An asparagine sits where a loop runs into a helix on this target, the hydrogenase maturation protease from Methanomicrobiales. The site extends along that helix and across to another loop and helix. The binder is a nanobody, numbered sequentially along its chain. Nothing here is measured in a lab: structures and outcomes alike come from computational prediction.

Target: MKMLLGIGNTLRRDDGAGNYIAHRMKETDWTAVDCGTVPENFTSVVRRNHPALLVFVDASRMGLSPGEFRRVGKEEIEDVSIGTHSLPLSHLIDFLADAAEEILFIGIEPEIVADGEGLSESVVEGAERLIEMLKKERVFDIEQLSLTRR

Starting binder: QVQLVESGGGLVQAGGSLRLSCAASGNISNLFLAGWYRQTPGSQRELVATILAKGGRFAGNTNYVDSVKGRFTISGDNAKNTVYLQMSSLKPEDTAVYYCNLKLEDPDYDPDPQYWGQGTQVTVSS

Backbone model:
Amino acid sequence: MKMLLGIGNTLRRDDGAGNYIAHRMKETDWTAVDCGTVPENFTSVVRRNHPALLVFVDASRMGLSPGEFRRVGKEEIEDVSIGTHSLPLSHLIDFLADAAEEILFIGIEPEIVADGEGLSESVVEGAERLIEMLKKERVFDIEQLSLTRR
Amino acid sequence: QVQLVESGGGLVQAGGSLRLSCAASGNISNLFLAGWYRQTPGSQRELVATILAKGGRFAGNTNYVDSVKGRFTISGDNAKNTVYLQMSSLKPEDTAVYYCNLKLEDPDYDPDPQYWGQGTQVTVSS
């Protein structure tokens, strides 16, 4: 059983990417939830489903071209986060560690984060590419983000 | 049914300190997250601080909005079912109504239920 939590704010342009992906994934064999900006309100839904794979998706500033997406390690999620959440996602992932067999976070690079609705063209194209990889169960083929500057 | 009562607000000069309290009544054994939020007229309610609870006990990680880090501390007293916000080095921009929020895990709800207090006014004079 595969579950996706889309995180975002549809009133902030590309910050609605997670919401968009969650809605698109409802047409698939995934259980997809649009969490808005409060994924912490959906922990009971995750526990009830006990997924083998849980994927979080959110717009993330990773220094990439708009629409690109990466798997992001738990320890780097806050480094690429946009905005402030009531509970840091890394903490929510730790809280849910026993509720899913595997938990991944995928960030998608925005072009525009500003007041307004609708995703930029580059982010729609990137989101659709990500959706196709998720539908084909190629999530582990997605490149891991590297923030190596030591 | 959970009810929240905030206290500890008031008028204080810049640089001063206040401690806000939020006493919960009712069954909070499923408490997952507690927090403080604040609101000024004409704005949306904004996050100030949160503390994780595990099995209804305040023992988890804390989180703060950048503007209050190093000045505010959220904590909990499990014996009193009370959440605190210790505010130090107060600034005029901290003036707001402060609200307590508790989020519970409940499998009968989607999304999980949450409760708000009535709010307590904090006014910081320059």

Each round mutates the incumbent, the best design so far, and is compared with it.

Round 1 mutates binder CDR3 residues Asp106 to Phe and Asp112 to Tyr. Asp106 hydrogen-bonds through its backbone to target Ser44, and Asp112 bonds to target Asn41, Thr43 and Ser44. If you make both mutations, predicted binding goes down. The variant has no reliable placement, so the cause is uncertain.

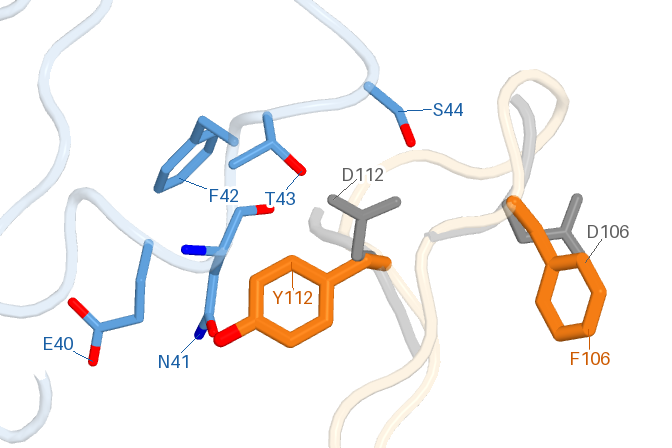
Asp106 to Phe and Asp112 to Tyr, overlaid on the earlier pose near target Asn41, Thr43 and Ser44, with old side chains gray, new ones orange and target residues blue. The close-ups each come from a single predicted structure, whose polar contacts are dashed; a bond that most other predictions lack is treated as absent in the text.

Round 2 takes Leu52 to Ile in CDR2, where leucine rests against target Leu87. When it comes to this swap, modelled binding stays about where it was. Isoleucine keeps Leu87 and reaches target Phe95, suggesting that either greasy shape suits this patch. The incumbent stands.

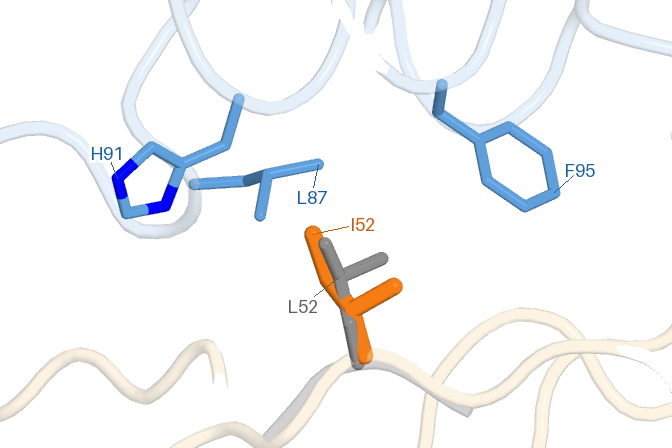
Leu52 to Ile beside target Leu87, His91 and Phe95.

Round 3 changes Pro111 to Tyr in CDR3, where proline lies against target Asn41 and Phe42. If we introduce it, we see much tighter predicted binding. Tyrosine keeps both contacts and hydrogen-bonds to Asn41, and its broad ring probably covers this surface more fully. This variant becomes the incumbent.

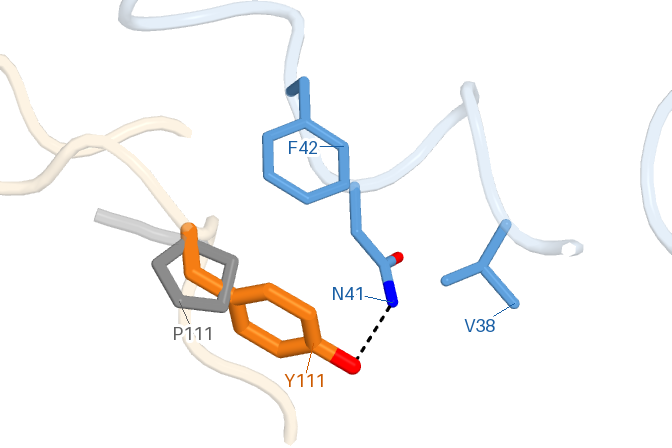
Pro111 to Tyr beside target Val38, Asn41 and Phe42.

Round 4 combines Tyr109 to Asn with Tyr111 to Pro in CDR3. Tyr109 grazes target Ser44, Val45 and Arg48, while Tyr111 covers Asn41 and Phe42. With these mutations, predicted binding goes down sharply. Asn109 remains peripheral, and proline drops the bond to Asn41. Undoing round 3 could explain the loss, leaving the effect of Asn109 unknown.

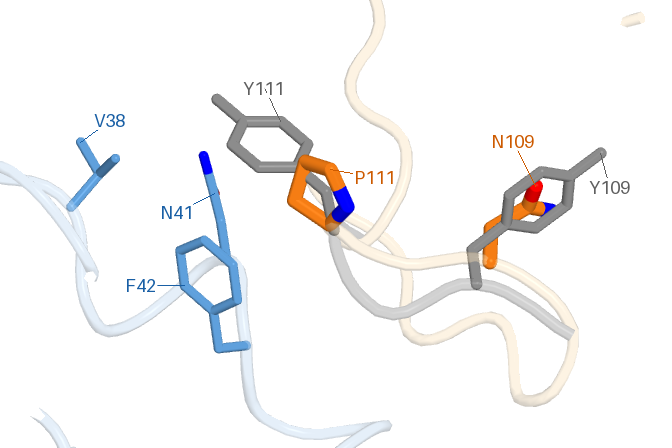
Tyr109 to Asn and Tyr111 to Pro, with target Val38, Asn41 and Phe42.

Round 5 makes Glu105 to Asp and Asp112 to Ser in CDR3. Glu105 bonds to target Thr43, touches Phe95 and forms a salt bridge with Arg47; Asp112 engages Asn41 through Ser44. For this pair, modelled binding gets much worse. Asp105 keeps the bridge but packs less against Thr43, and Ser112 loses the bonds to the Thr43 and Ser44 backbone. Serine may be a poor substitute for a carboxylate at the helix's start, though either mutation could contribute.

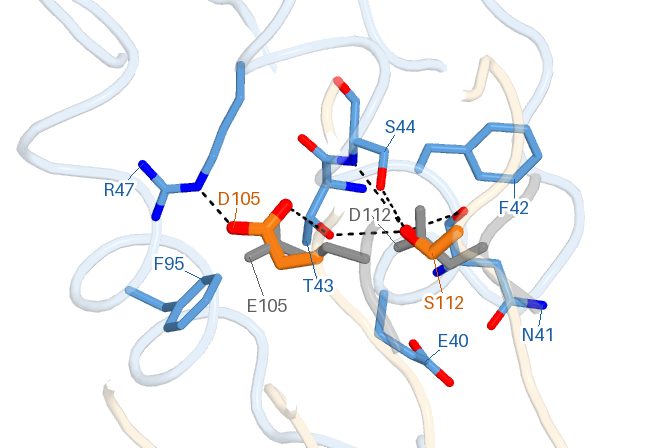
Glu105 to Asp and Asp112 to Ser, with target Asn41, Thr43, Ser44 and Arg47.

Round 6 tries Leu33 to Tyr in CDR1 and Lys54 to Arg in CDR2. Leu33 touches target Leu87, and Lys54 has no consistent partner. If we introduce both, we see far looser predicted binding. No dependable pose emerges; crowding by the tyrosine is one possibility.

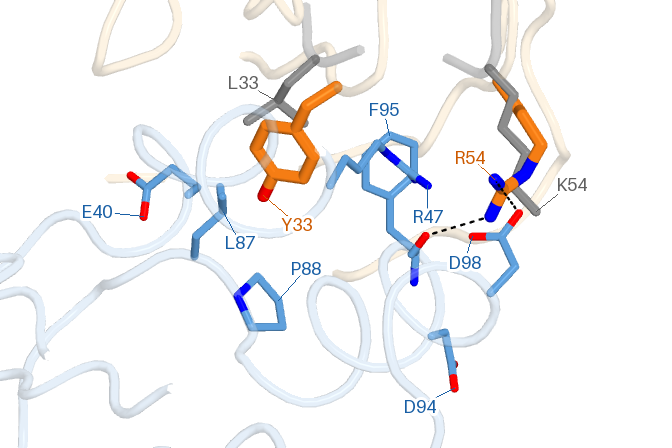
Leu33 to Tyr and Lys54 to Arg, with target Glu40, Leu87, Phe95 and Asp98.

Round 7 pairs Pro107 to Arg with Tyr111 to Ser in CDR3. Pro107's backbone bonds to target Arg48, and Tyr111 lies on Asn41 and Phe42. If you make these mutations, computed binding falls steeply. Arg107 preserves the backbone bond, but Ser111 hardly reaches its neighbors. The missing ring is a likely cause, and positive charge near Arg48 may add to it.

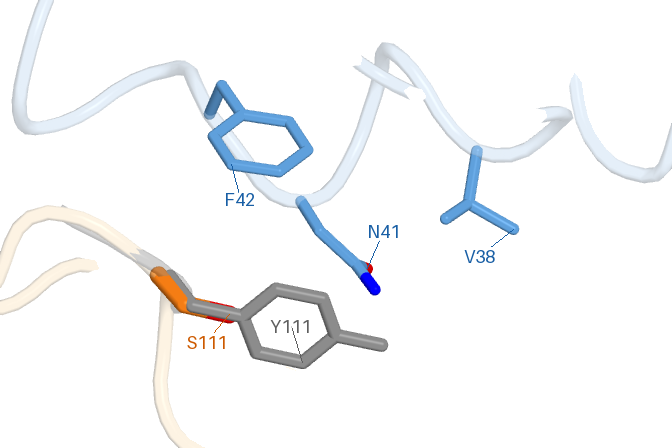
Tyr111 to Ser beside target Val38, Asn41 and Phe42.

Round 8 tests Asp112 to Tyr alone, replacing the residue that bonds to target Asn41, Thr43 and Ser44. Here predicted binding gets much worse. The model cannot settle on a pose. A small acid suits the exposed backbone amides at a helix's start, and a bulky ring presumably cannot take over that role.

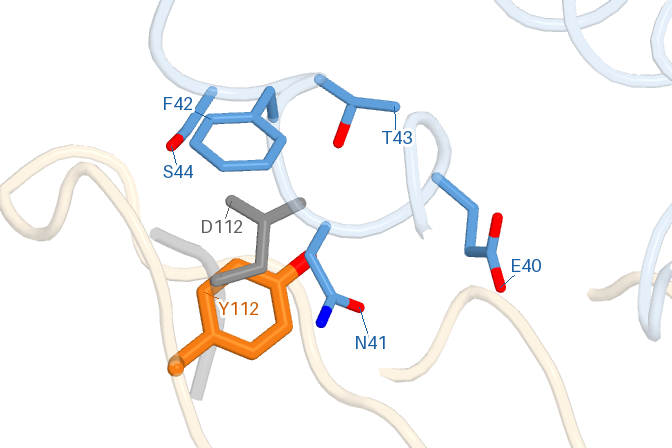
Asp112 to Tyr beside target Glu40 through Ser44.

Round 9 makes Glu105 to Trp and Asp110 to Met in CDR3. These acids form salt bridges with target Arg47 and Arg48 respectively, and Asp110 also touches Val45. Introducing both gives far looser modelled binding. There is no trustworthy pose, but leaving the arginines without their acidic partners is plausibly costly.

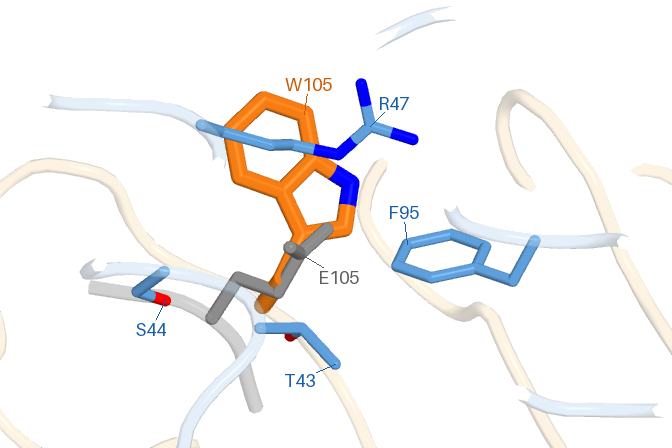
Glu105 to Trp beside target Thr43, Arg47 and Phe95.

Round 10 changes Pro107 to Glu and Tyr109 to Thr. The proline's backbone bonds to target Arg48, which the tyrosine only skims. If you make both, predicted binding goes down a long way. Both new residues bond to Arg48 through their backbones, so the contacts offer no explanation. The original residues may help shape the loop.

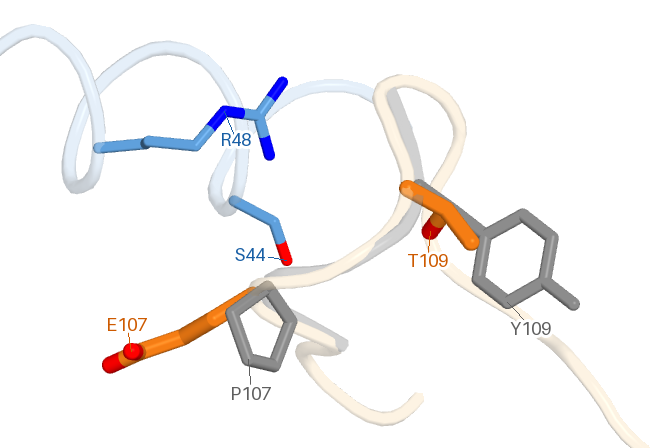
Pro107 to Glu and Tyr109 to Thr, with target Ser44 and Arg48.

Round 11 takes Gln114 to Trp in CDR3, where glutamine just brushes target Asn41. With this mutation, computed binding gets much worse. Tryptophan is equally marginal there. Elsewhere, binder Tyr37 and Thr50 lose contacts with target Ser86, and Leu52 gains one with target His91, hinting that the added bulk disturbs the fit indirectly.

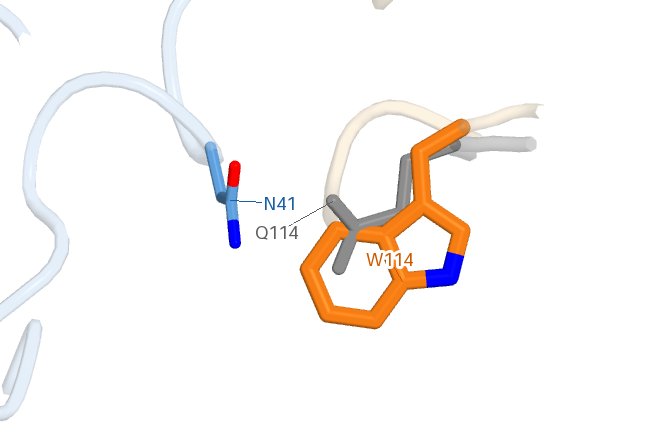
Gln114 to Trp beside target Asn41.

Round 12 joins Leu33 to Tyr with Asp106 to Thr. Leu33 meets target Leu87, and Asp106's backbone bonds to Ser44. If we introduce them, we see much looser predicted binding. No convincing pose forms. Tyr33 is shared with round 6, which makes it suspect, although it is never tested alone.

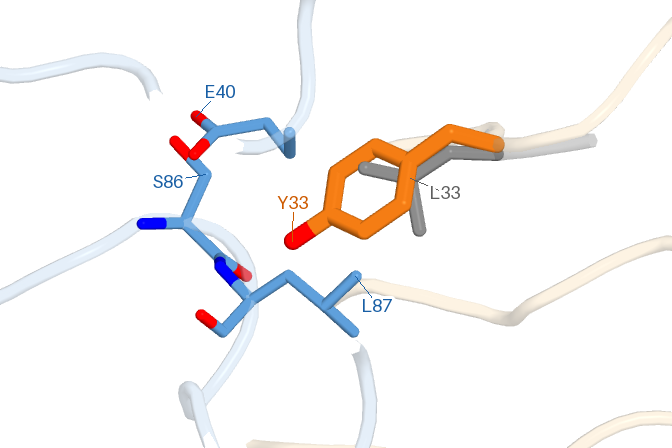
Leu33 to Tyr, overlaid on the earlier pose near target Glu40, Ser86 and Leu87.

Round 13 combines Glu105 to Asp with Tyr111 to Arg. Glu105 contacts target Thr43, Arg47 and Phe95, and Tyr111 contacts Asn41 and Phe42. Make these mutations and modelled binding goes down. Asp105 retains its partners, while Arg111 keeps Phe42 but loses Asn41. A flexible, charged chain may replace the ring poorly, though the shorter acid could also matter.

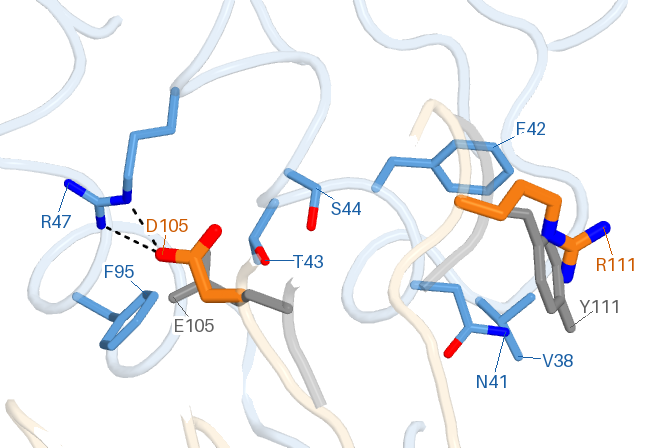
Glu105 to Asp and Tyr111 to Arg, with target Asn41, Phe42, Thr43 and Arg47.

Round 14 makes Thr50 to Val in CDR2 and Leu104 to Phe in CDR3. Thr50 touches target Ser86 and bonds to its backbone; Leu104 has no lasting target contact. When it comes to this pair, predicted binding gets better. Valine still rests on Ser86 without the bond, Phe104 only grazes target Ser44, and Leu33 leaves target Leu87. These contacts do not explain the gain, and neither mutation can be credited alone. Both enter the incumbent alongside Tyr111.

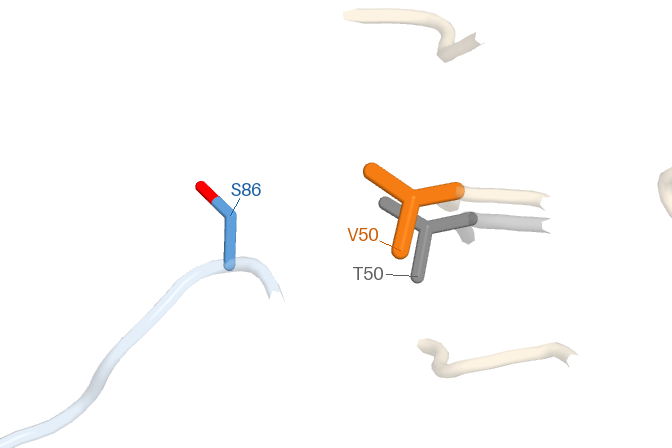
Thr50 to Val beside target Ser86.

Round 15 changes Tyr111 to Phe, removing the hydroxyl from a residue that bonds to target Asn41 and lies against Phe42. If we introduce it, we see roughly steady predicted binding. Phenylalanine packs against both without the hydrogen bond, so the ring appears to supply most of the benefit. The incumbent keeps tyrosine.

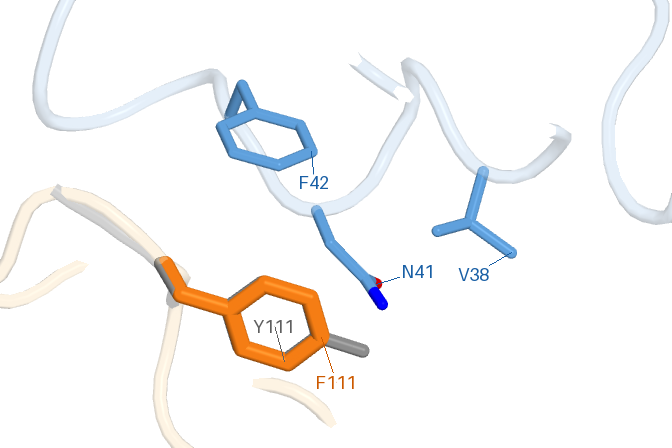
Tyr111 to Phe beside target Val38, Asn41 and Phe42.

Round 16 tries Asp106 to Asn and Tyr109 to Phe. In the incumbent, their backbones bond to target Ser44 and Arg48 respectively. If you make both, computed binding goes down. Both bonds survive, leaving no clear cause; losing negative charge near the target's arginines may play a part.

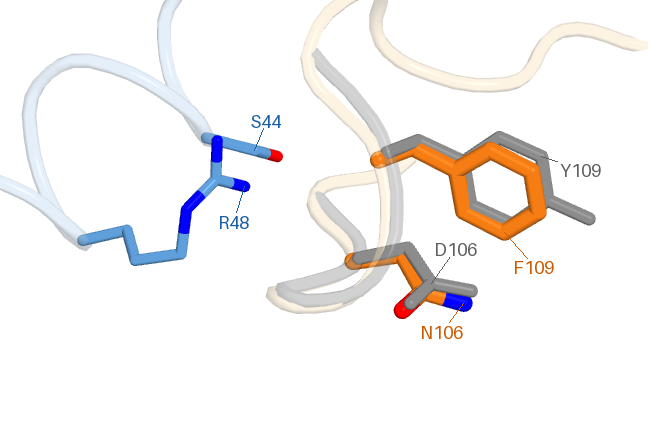
Asp106 to Asn and Tyr109 to Phe, with target Ser44 and Arg48.

Round 17 takes Leu52 to Gly, removing the side chain that meets target Leu87. Here modelled binding gets much worse. Glycine scarcely touches target Phe95, the binder shifts, and its Leu47, Val50 and Asn63 lose contacts with target Ser86. Hydrophobic bulk at this position seems to keep the binder seated.

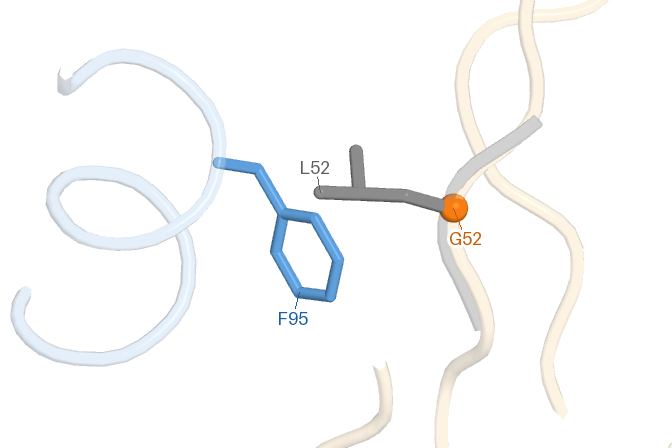
Leu52 to Gly near target Phe95, with the old binder overlaid on the new pose.

Round 18 changes Phe32 to Leu in CDR1, where the ring lies against target Thr43 and Phe95. Introducing it gives far looser predicted binding. Leucine touches the same residues, so the contacts alone do not account for this. A flat aromatic face may fit them more closely.

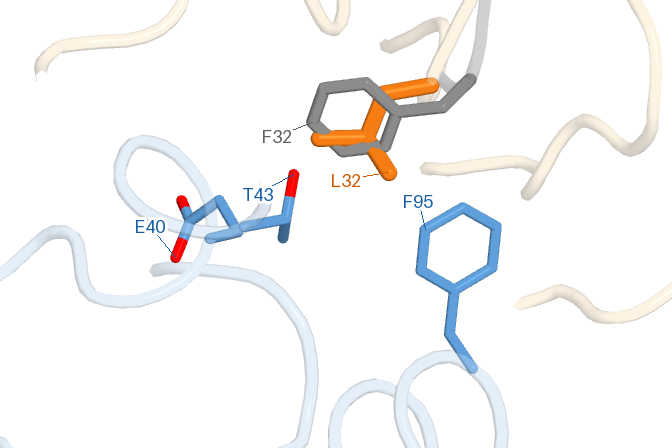
Phe32 to Leu beside target Glu40, Thr43 and Phe95.

The best design is the round 14 incumbent, carrying Thr50 to Val, Leu104 to Phe and Pro111 to Tyr. It is predicted to bind far better than the start, with moderate confidence in its modelled interface.

Final binder: QVQLVESGGGLVQAGGSLRLSCAASGNISNLFLAGWYRQTPGSQRELVAVILAKGGRFAGNTNYVDSVKGRFTISGDNAKNTVYLQMSSLKPEDTAVYYCNLKFEDPDYDYDPQYWGQGTQVTVSS

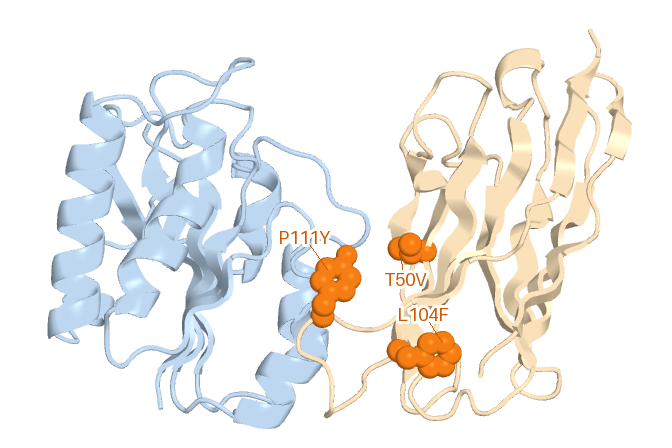
The final complex, with the target pale blue, the binder pale orange and side chains that differ from the start as orange spheres.

For this target, the predictions favor an aromatic ring at binder position 111 against target Asn41 and Phe42, with tyrosine and phenylalanine serving about equally. They favor aspartate at binder 112 for the start of the helix at Thr43 and Ser44. On the hydrophobic patch, they prefer binder Phe32 against target Phe95, and leucine or isoleucine at 52 against Leu87. Evidence from paired mutations supports keeping binder Glu105 and Asp110 opposite target Arg47 and Arg48, retaining Asp106, Pro107 and Tyr109, and carrying Val50 and Phe104 together.

The predictions argue against tyrosine at binder 112, tryptophan at 114, glycine at 52, leucine at 32 and, less certainly, tyrosine at 33 or a nonaromatic residue at 111.